Changes to a minibinder against a DUF3791 domain-containing protein

The target was a DUF3791 domain-containing protein from the FCB group, possibly just one domain of it: MNEQQQNRVTYIIYCINAFAERYKLSAKQAFAYLQRFKGLVFLDECYEAEHQLSLSDAVDDLSVICKRNGGGLG

The starting minibinder was: SRREELRELFEEIAEIYESDLSEEEKEEKVEEVIEKIDKIVEKSENPQQKKLYPVIKELLLEGLAPELLEQFGSKAFVEAMVDLLNQ

Structure prediction before any mutation:
């Protein structure tokens, strides 16, 4: 089993949930937003650094990245 | 065991998403498997698991599962779902 790939999947789920809670979104809305504005790509590319942060700090980073890519939240 | 039951159900979900069925057929079949997972989670005494499961269910039905399967493979997807729901 590749535990690193498994952990990346669980991390994505936790981040979507934390983002949804931060902005009072449904999980569907958070997923669509993070997908559209490159938040999910960011999490995958920067996993090694991001998963060591608190979820609150990771959501801060997602807010910044998504806004830079055209998102309206944050 | 509960872990093995969950693994088999998520393996079935992965197989459905990897099939040549239409999107509508995939949703119908995944919902049938989700009903079985609902019953397993309903019996759980873990409050975090009960809180997280509705989020996972919504995301599975809204297109996250095929992306995770494509990017990480069925084994990583299945084991992640099992770990999230069998804490």
């Amino acid at each position: 089993m590749n535990e690193q790939q498994q952990n990346r999947v669980t991390y994505i789920i936790y981040c979507i949930n934390a983002f949804a809670e931060r902005y009072k979104l449904s999980a569907k809305q958070a997923f669509a937003y993070l997908q559209r504005f490159k938040g999910l790509v960011f999490l995958d590319e920067c996993y090694e650094a991001e998963h060591q942060l608190s979820l609150s700090d990771a959501v801060d980073d997602l807010s910044v990245i998504c806004k830079r890519n055209g998102g309206g939240l944050g | 065991s509960r872990r093995e039951e969950l693994r088999e159900l998520f393996e079935e979900i992965a197989e459905i998403y990897e099939s040549d069925l239409s999107e509508e057929e995939k949703e119908e079949k995944v919902e049938e498997v989700i009903e079985k997972i609902d019953k397993i989670v309903e019996k759980s005494e873990n409050p975090q698991q009960k809180k997280l499961y509705p989020v996972i269910k919504e995301l599975l039905l809204e297109g996250l599962a095929p992306e995770l399967l494509e990017q990480f493979g069925s084994k990583a997807f299945v084991e992640a779902m099992v770990d999230l729901l069998n804490q």

All structures and effects on binding here were computational predictions, based on a model's assessment of the interface, and none was measured.

The first mutant, I56R, ranked far worse than the starting design. Ile56, in the binder's third helix, had only grazed the target's Ile13, and with arginine there the binder could no longer be placed reliably. A long, charged side chain was probably hard to accommodate beside that hydrophobic residue, and it may also have disturbed the binder's own packing. The starting design remained the current lead.

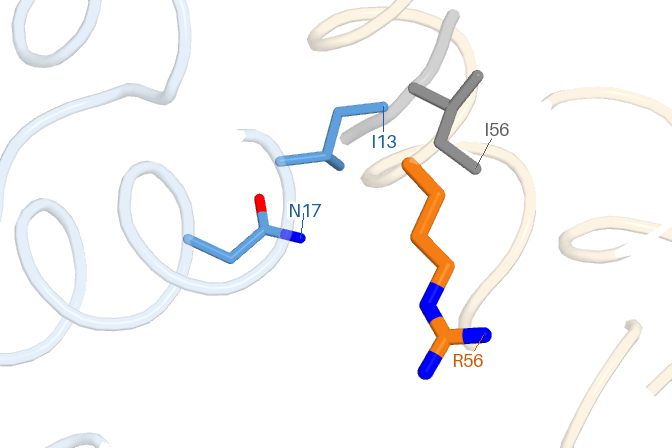
I56R near the target's Ile13 and Asn17, with the old side chain in gray, the new one in orange and target residues in blue. Here and below, any dashes link polar atoms that lie close in one sampled model; the text goes by what most predictions agree on, which may be fewer bonds.

K39E ranked about the same as the current lead and was not kept. This position in the binder's second helix made no lasting contact with the target as either lysine or glutamate, which was probably why a full charge reversal mattered so little.

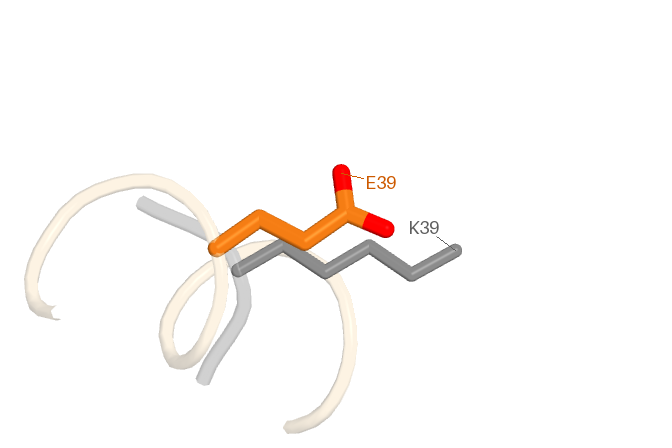
K39E on the binder, with no target residue close enough to be drawn.

With E58K, the design ranked far worse. Glu58 in the binder's third helix had rested against the target's Ala27 and Lys28 and formed a hydrogen bond to the backbone of Lys28. The mutant had no dependable predicted placement. A carboxylate can accept a hydrogen bond from a backbone NH, whereas a lysine side chain cannot, so losing that bond was a likely cause. Bringing a positive charge close to the target's Lys28 may have added to the cost.

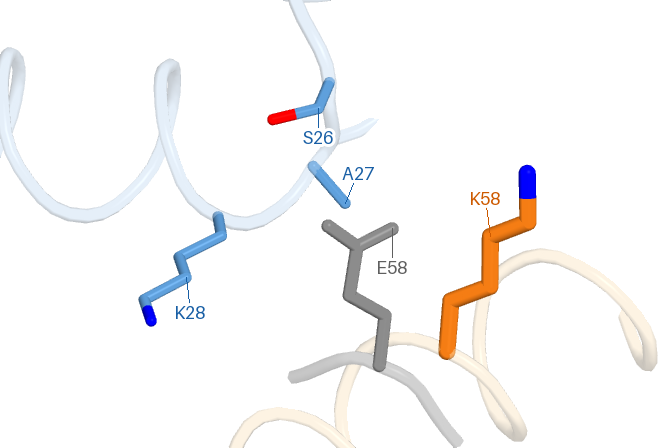
E58K beside the target's Ser26, Ala27 and Lys28.

The next mutant combined Q71F and L84A, and it ranked far worse. In the binder's fourth helix, Gln71 had hydrogen bonded to the target's Asp44, while phenylalanine lay against the target's Leu40 instead. In the fifth helix, Leu84 had covered the target's Thr10, Ile13 and Tyr14, while alanine only just reached Thr10.

The whole binder also shifted. Its Leu64 picked up the target's Lys28, and its Glu67 and Leu68 met the target's Phe31. Meanwhile, the hydrogen bonds from binder Glu67 to target Gln35 and from binder Asp83 to target Gln6 disappeared, as did the contact between binder Phe72 and target Arg8. The new contacts apparently did not repay the losses, though this mutant alone could not show which change was responsible.

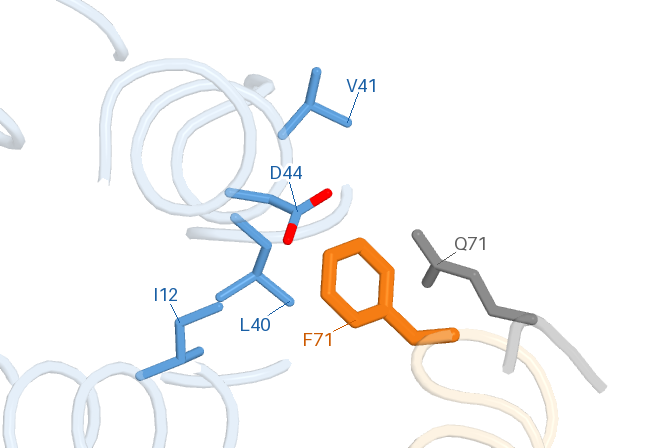
Q71F with the target's Ile12, Leu40, Val41 and Asp44, the old binder laid onto the new pose.

E79V ranked worse than the current lead. Glu79, in the binder's fifth helix, had touched the target's Met1 and Gln6, and valine kept only Gln6. The binder's Ala76 gained a contact with that same glutamine, but the binder's Asp83 lost its hydrogen bond to it. A short, branched, nonpolar side chain seemed a poorer match for this fairly polar end of the target.

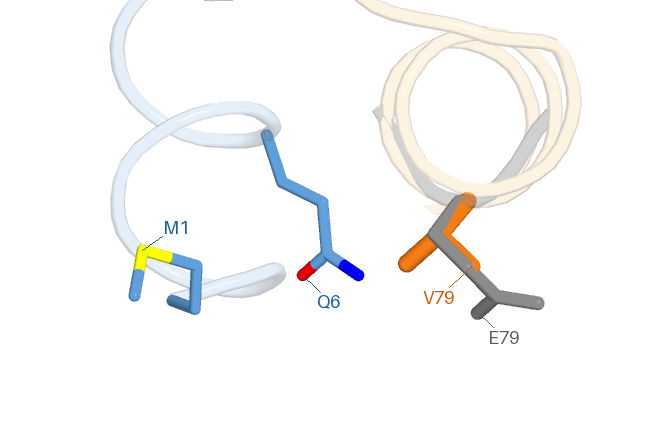
E79V next to the target's Met1 and Gln6.

The change V55I, in the binder's third helix, gave a design that ranked worse. Valine and isoleucine both sat against the target's Asn17 and Ala27, so the contacts did not explain the drop. There may simply have been too little room for the extra carbon.

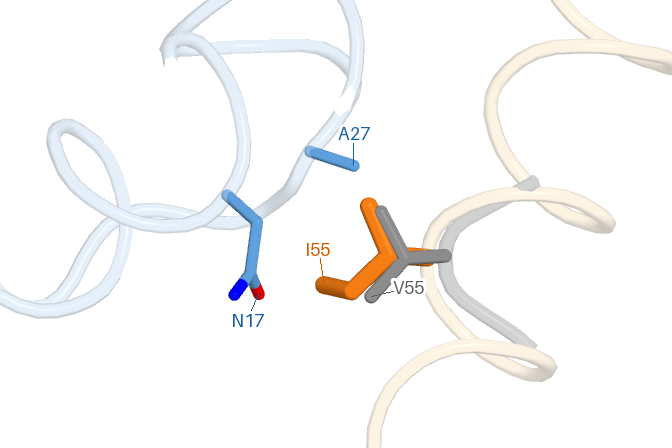
V55I with the target's Asn17 and Ala27.

Made together, L59M and A76H ranked far worse. Leu59 in the binder's third helix had nestled against the target's Ile16, Ala27 and Phe31, and Ala76 in the fifth had touched the target's Gln5. No trustworthy arrangement of the complex emerged for the mutant. Flexible methionine may have filled the hydrophobic patch less well, or histidine may have been too large for the alanine's place, but the two effects could not be separated.

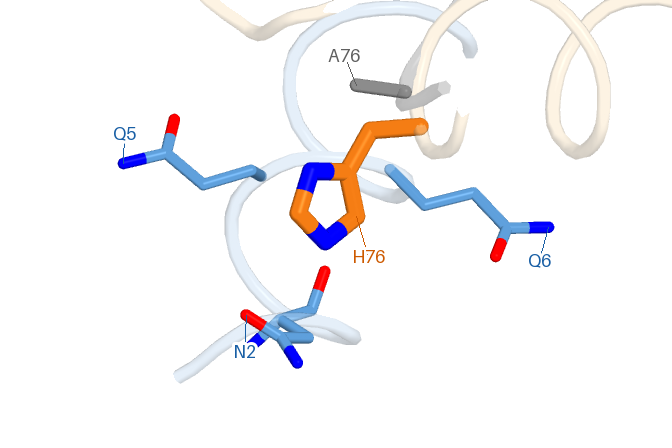
A76H near the target's Asn2, Gln5 and Gln6.

L84A was then tried alone and ranked far worse. Without the binder's leucine reaching across the target's Thr10, Ile13 and Tyr14, the prediction no longer settled on a binding position. This suggested that Leu84 was a hydrophobic anchor that alanine was too short to replace. It also meant that L84A could have accounted for the earlier result with Q71F, leaving the effect of that phenylalanine unknown.

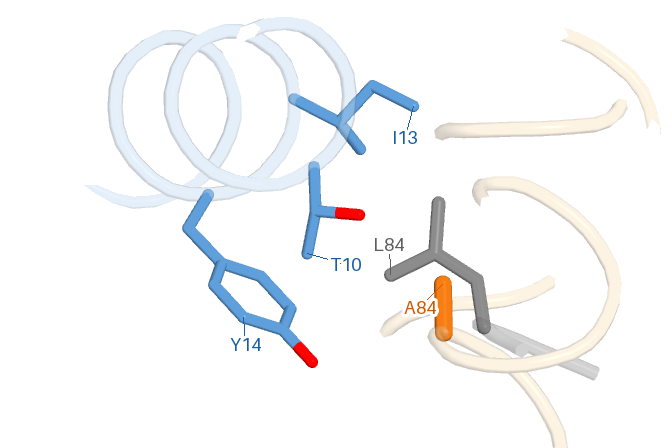
L84A facing the target's Thr10, Ile13 and Tyr14.

E67I ranked better and became the current lead. Glu67, in the binder's fourth helix, had made a hydrogen bond to the target's Gln35. Isoleucine gave that up and leaned on the target's Phe31, a ring that the binder's Leu59 and Leu64 already contacted in the starting design. Hydrogen bonds near solvent often contribute little because water competes for both partners, so extending the hydrophobic cluster was plausibly the better trade.

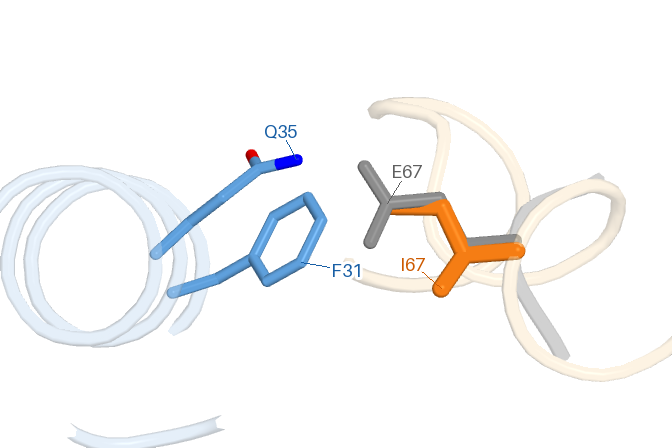
E67I beside the target's Phe31 and Gln35.

Adding L59W and Q71L to this new lead produced a mutant that ranked far worse. The binder's Leu59 had fitted against the target's Ile16, Ala27 and Phe31, and its Gln71 had hydrogen bonded to the target's Asp44. Afterwards, the binder's position was too uncertain for contacts to be read. Tryptophan may have overfilled the patch, and a leucine side chain could not have kept the hydrogen bond. Either or both could have caused the drop.

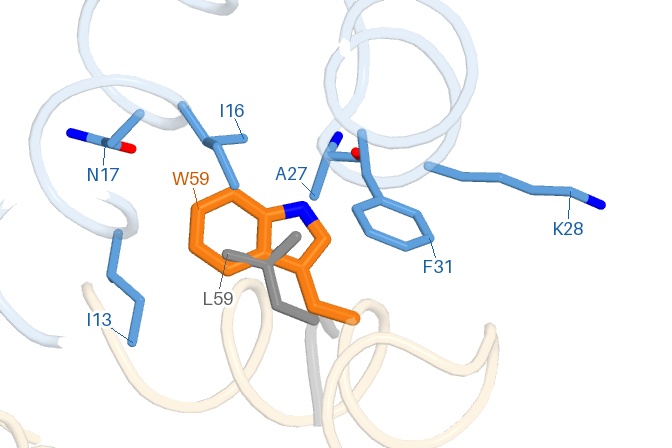
L59W among the target's Ile13, Ile16, Asn17, Ala27, Lys28 and Phe31.

The pair E58L and A80L ranked far worse than the current lead. Binder Glu58 had contacted the target's Ala27 and Lys28, with its hydrogen bond to the Lys28 backbone, while Ala80 in the binder's fifth helix had sat against the target's Val9. The mutant could not be docked with any certainty. One change removed a hydrogen bond acceptor and the other added bulk at a close contact, so each was a plausible cause.

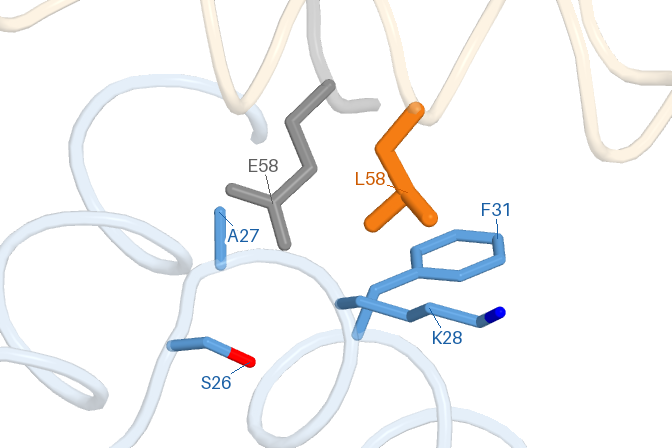
E58L near the target's Ser26, Ala27, Lys28 and Phe31.

With F72Y the design ranked better, and this change joined E67I in the current lead. Phe72, in the binder's fourth helix, had lain against the target's Gln5, Arg8, Val9 and Ile12. Tyrosine preserved all of that and added a hydrogen bond to the target's Asp44. The gain probably came from placing a hydroxyl within reach of a carboxylate while keeping the aromatic ring's packing.

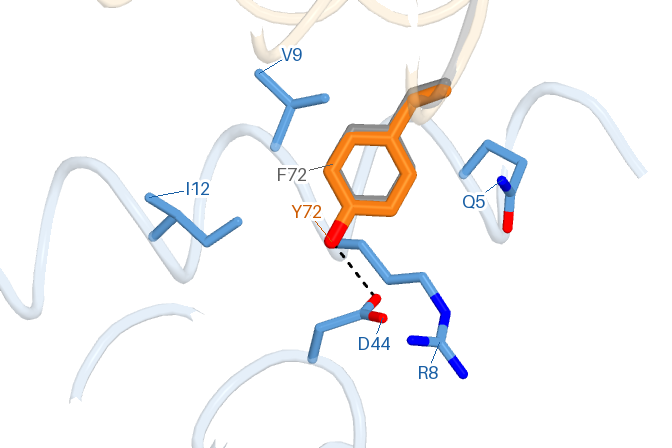
F72Y with the target's Gln5, Arg8, Val9, Ile12 and Asp44.

A80F ranked far worse. The methyl group of the binder's Ala80 had met the target's Val9, and with phenylalanine in its place no convincing complex was predicted. Alanine often occupies spots where two helices approach closely, and a large ring in such a spot would be expected to push them apart.

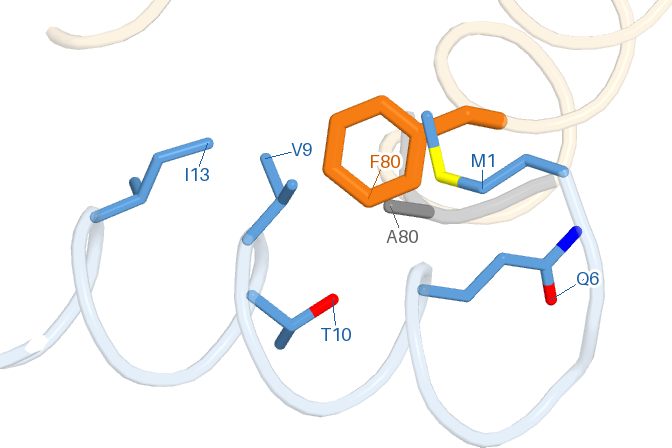
A80F near the target's Met1, Gln6, Val9, Thr10 and Ile13.

On its own, A80L also ranked far worse. The contact between binder Ala80 and target Val9 again gave way to an unresolved placement. Leucine is smaller than phenylalanine and well suited to helices, so the result pointed to a very tight space. This change could also have explained the earlier double mutant, which therefore said little about E58L itself.

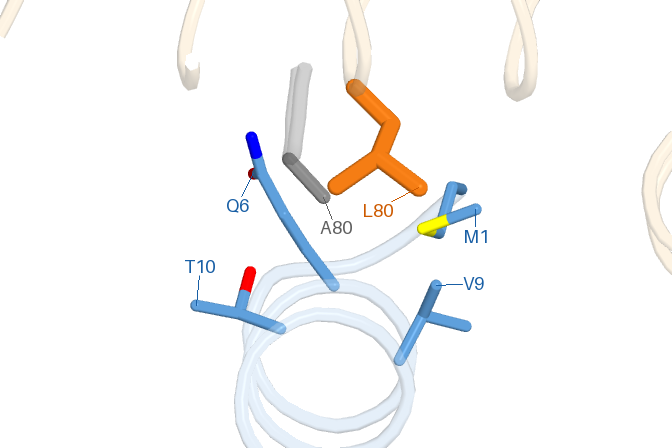
A80L beside the target's Met1, Gln6, Val9 and Thr10.

A mutant carrying Y72F and A80L ranked far worse than the current lead. Returning binder position 72 to phenylalanine removed the hydroxyl that could bond to the target's Asp44, and leucine replaced the small side chain facing the target's Val9. The binder had no reliable position on the target. Since A80L alone had been enough for such a result, it was probably the main cause.

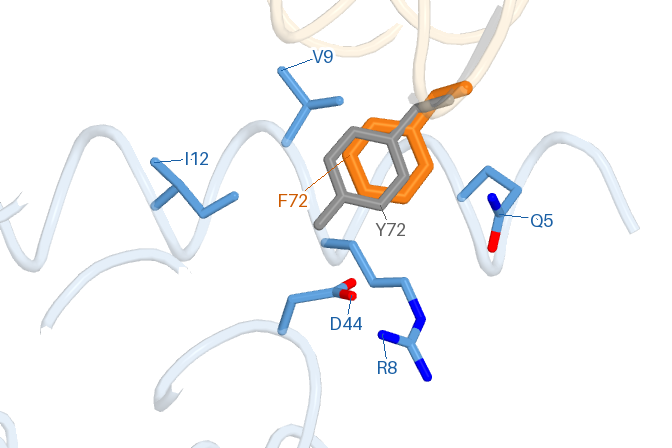
Y72F with the target's Gln5, Arg8, Val9, Ile12 and Asp44, the mutant laid onto the earlier design's pose.

Next came A80H, which ranked far worse. Where the binder's alanine had touched the target's Val9, histidine left the complex poorly defined. An aromatic, an aliphatic and a polar replacement had now behaved alike, making size the most likely shared problem. The current lead kept Ala80.

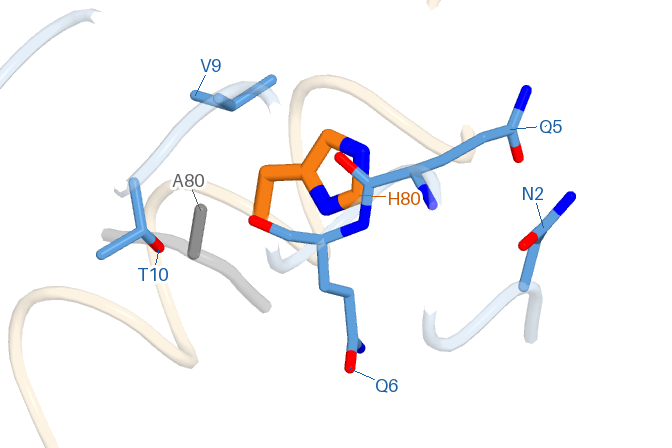
A80H among the target's Asn2, Gln5, Gln6, Val9 and Thr10.

Q49V and N86S together ranked better, and both were carried into the current lead. Neither position 49, in the binder's third helix, nor position 86, in the loop at its C-terminal end, held a persistent contact with the target before or after. Elsewhere, however, the binder's Met81 came into contact with the target's Ile13. A small adjustment in the binder may have allowed that extra hydrophobic packing, but the link was indirect and neither change could be credited alone.

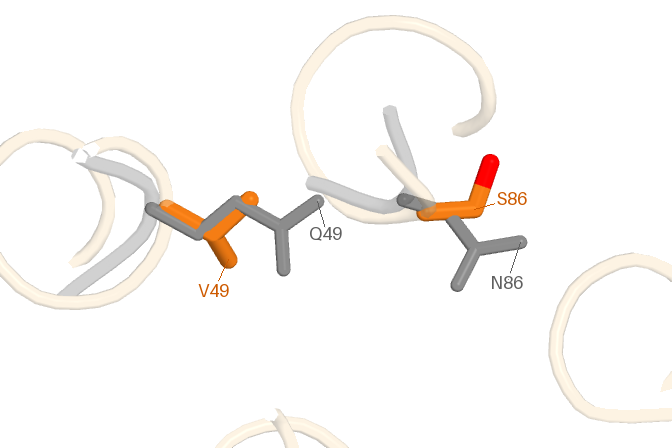
Q49V and N86S on the binder, with no target residue near enough to be shown.

I34V ranked worse and was dropped. Neither isoleucine nor valine at this site in the binder's second helix consistently touched the target, so the contacts offered no explanation. Removing a carbon might have loosened the binder's internal packing.

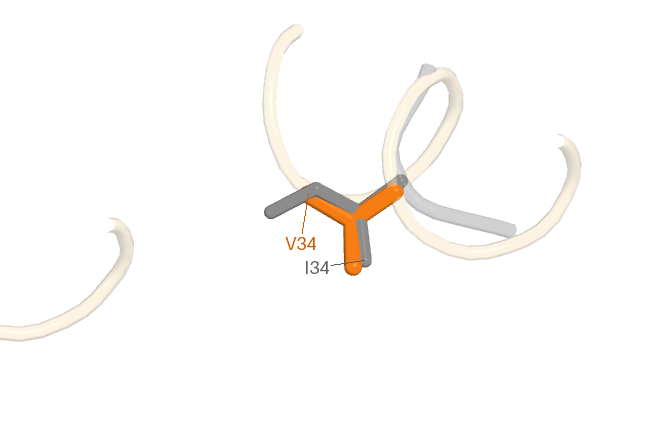
I34V on the binder, with no target residue within drawing distance.

Q48E left the ranking essentially unchanged, and the current lead stayed as it was. This position in the binder's third helix had no regular partner on the target with either side chain, so the added negative charge presumably had little to act on.

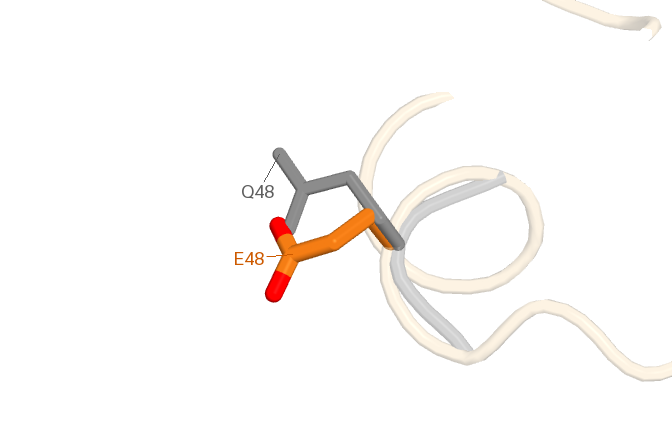
Q48E on the binder, with no target residue close enough to appear.

The best design overall carried Q49V, E67I, F72Y and N86S. It ranked far better than the starting design, and its interface was predicted with confidence.

Its sequence was: SRREELRELFEEIAEIYESDLSEEEKEEKVEEVIEKIDKIVEKSENPQVKKLYPVIKELLLEGLAPILLEQYGSKAFVEAMVDLLSQ

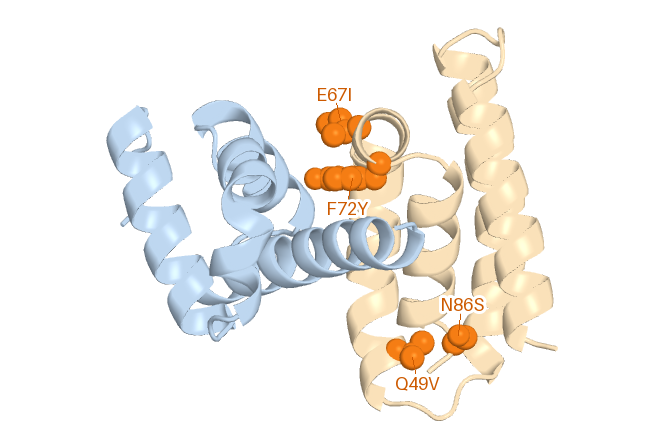
The whole final complex, with the target in pale blue, the binder in pale orange and the side chains that differ from the start as orange spheres.

Taken together, the predictions favored a binder that used its third, fourth and fifth helices to cover the target's hydrophobic surface with closely fitting side chains. Around the target's Phe31, that meant aliphatic residues at binder Leu59, Leu64 and Ile67, with isoleucine preferred to a hydrogen-bonding glutamate at 67. Along the target's helix bearing Val9, Ile12 and Ile13, it meant binder Leu68 and Met81, an aromatic ring at 72, a small alanine at 80 and the reach of a leucine at 84.

The favored polar residues had specific partners. Binder Glu58 bonded to the backbone of the target's Lys28, and binder Glu62 formed a salt bridge with its side chain. Binder Gln71 and Tyr72 both bonded to the target's Asp44, with tyrosine preferred to phenylalanine, while binder Glu79 and Asp83 met the target's Gln6. The support for binder positions 62, 64, 68, 81 and 83 came from modelled contacts alone, and positions 59, 71 and 76 were changed only in pairs.

On the binder, the predictions argued most strongly against added bulk at 80, trimming Leu84 to alanine, arginine at 56 and lysine at 58. They also disfavored valine at 79, isoleucine at 55 and, away from the interface, valine at 34. What they favored against this target was keeping the snug contacts intact while adding hydrophobic packing at its Phe31 and a hydrogen bond donor for its Asp44.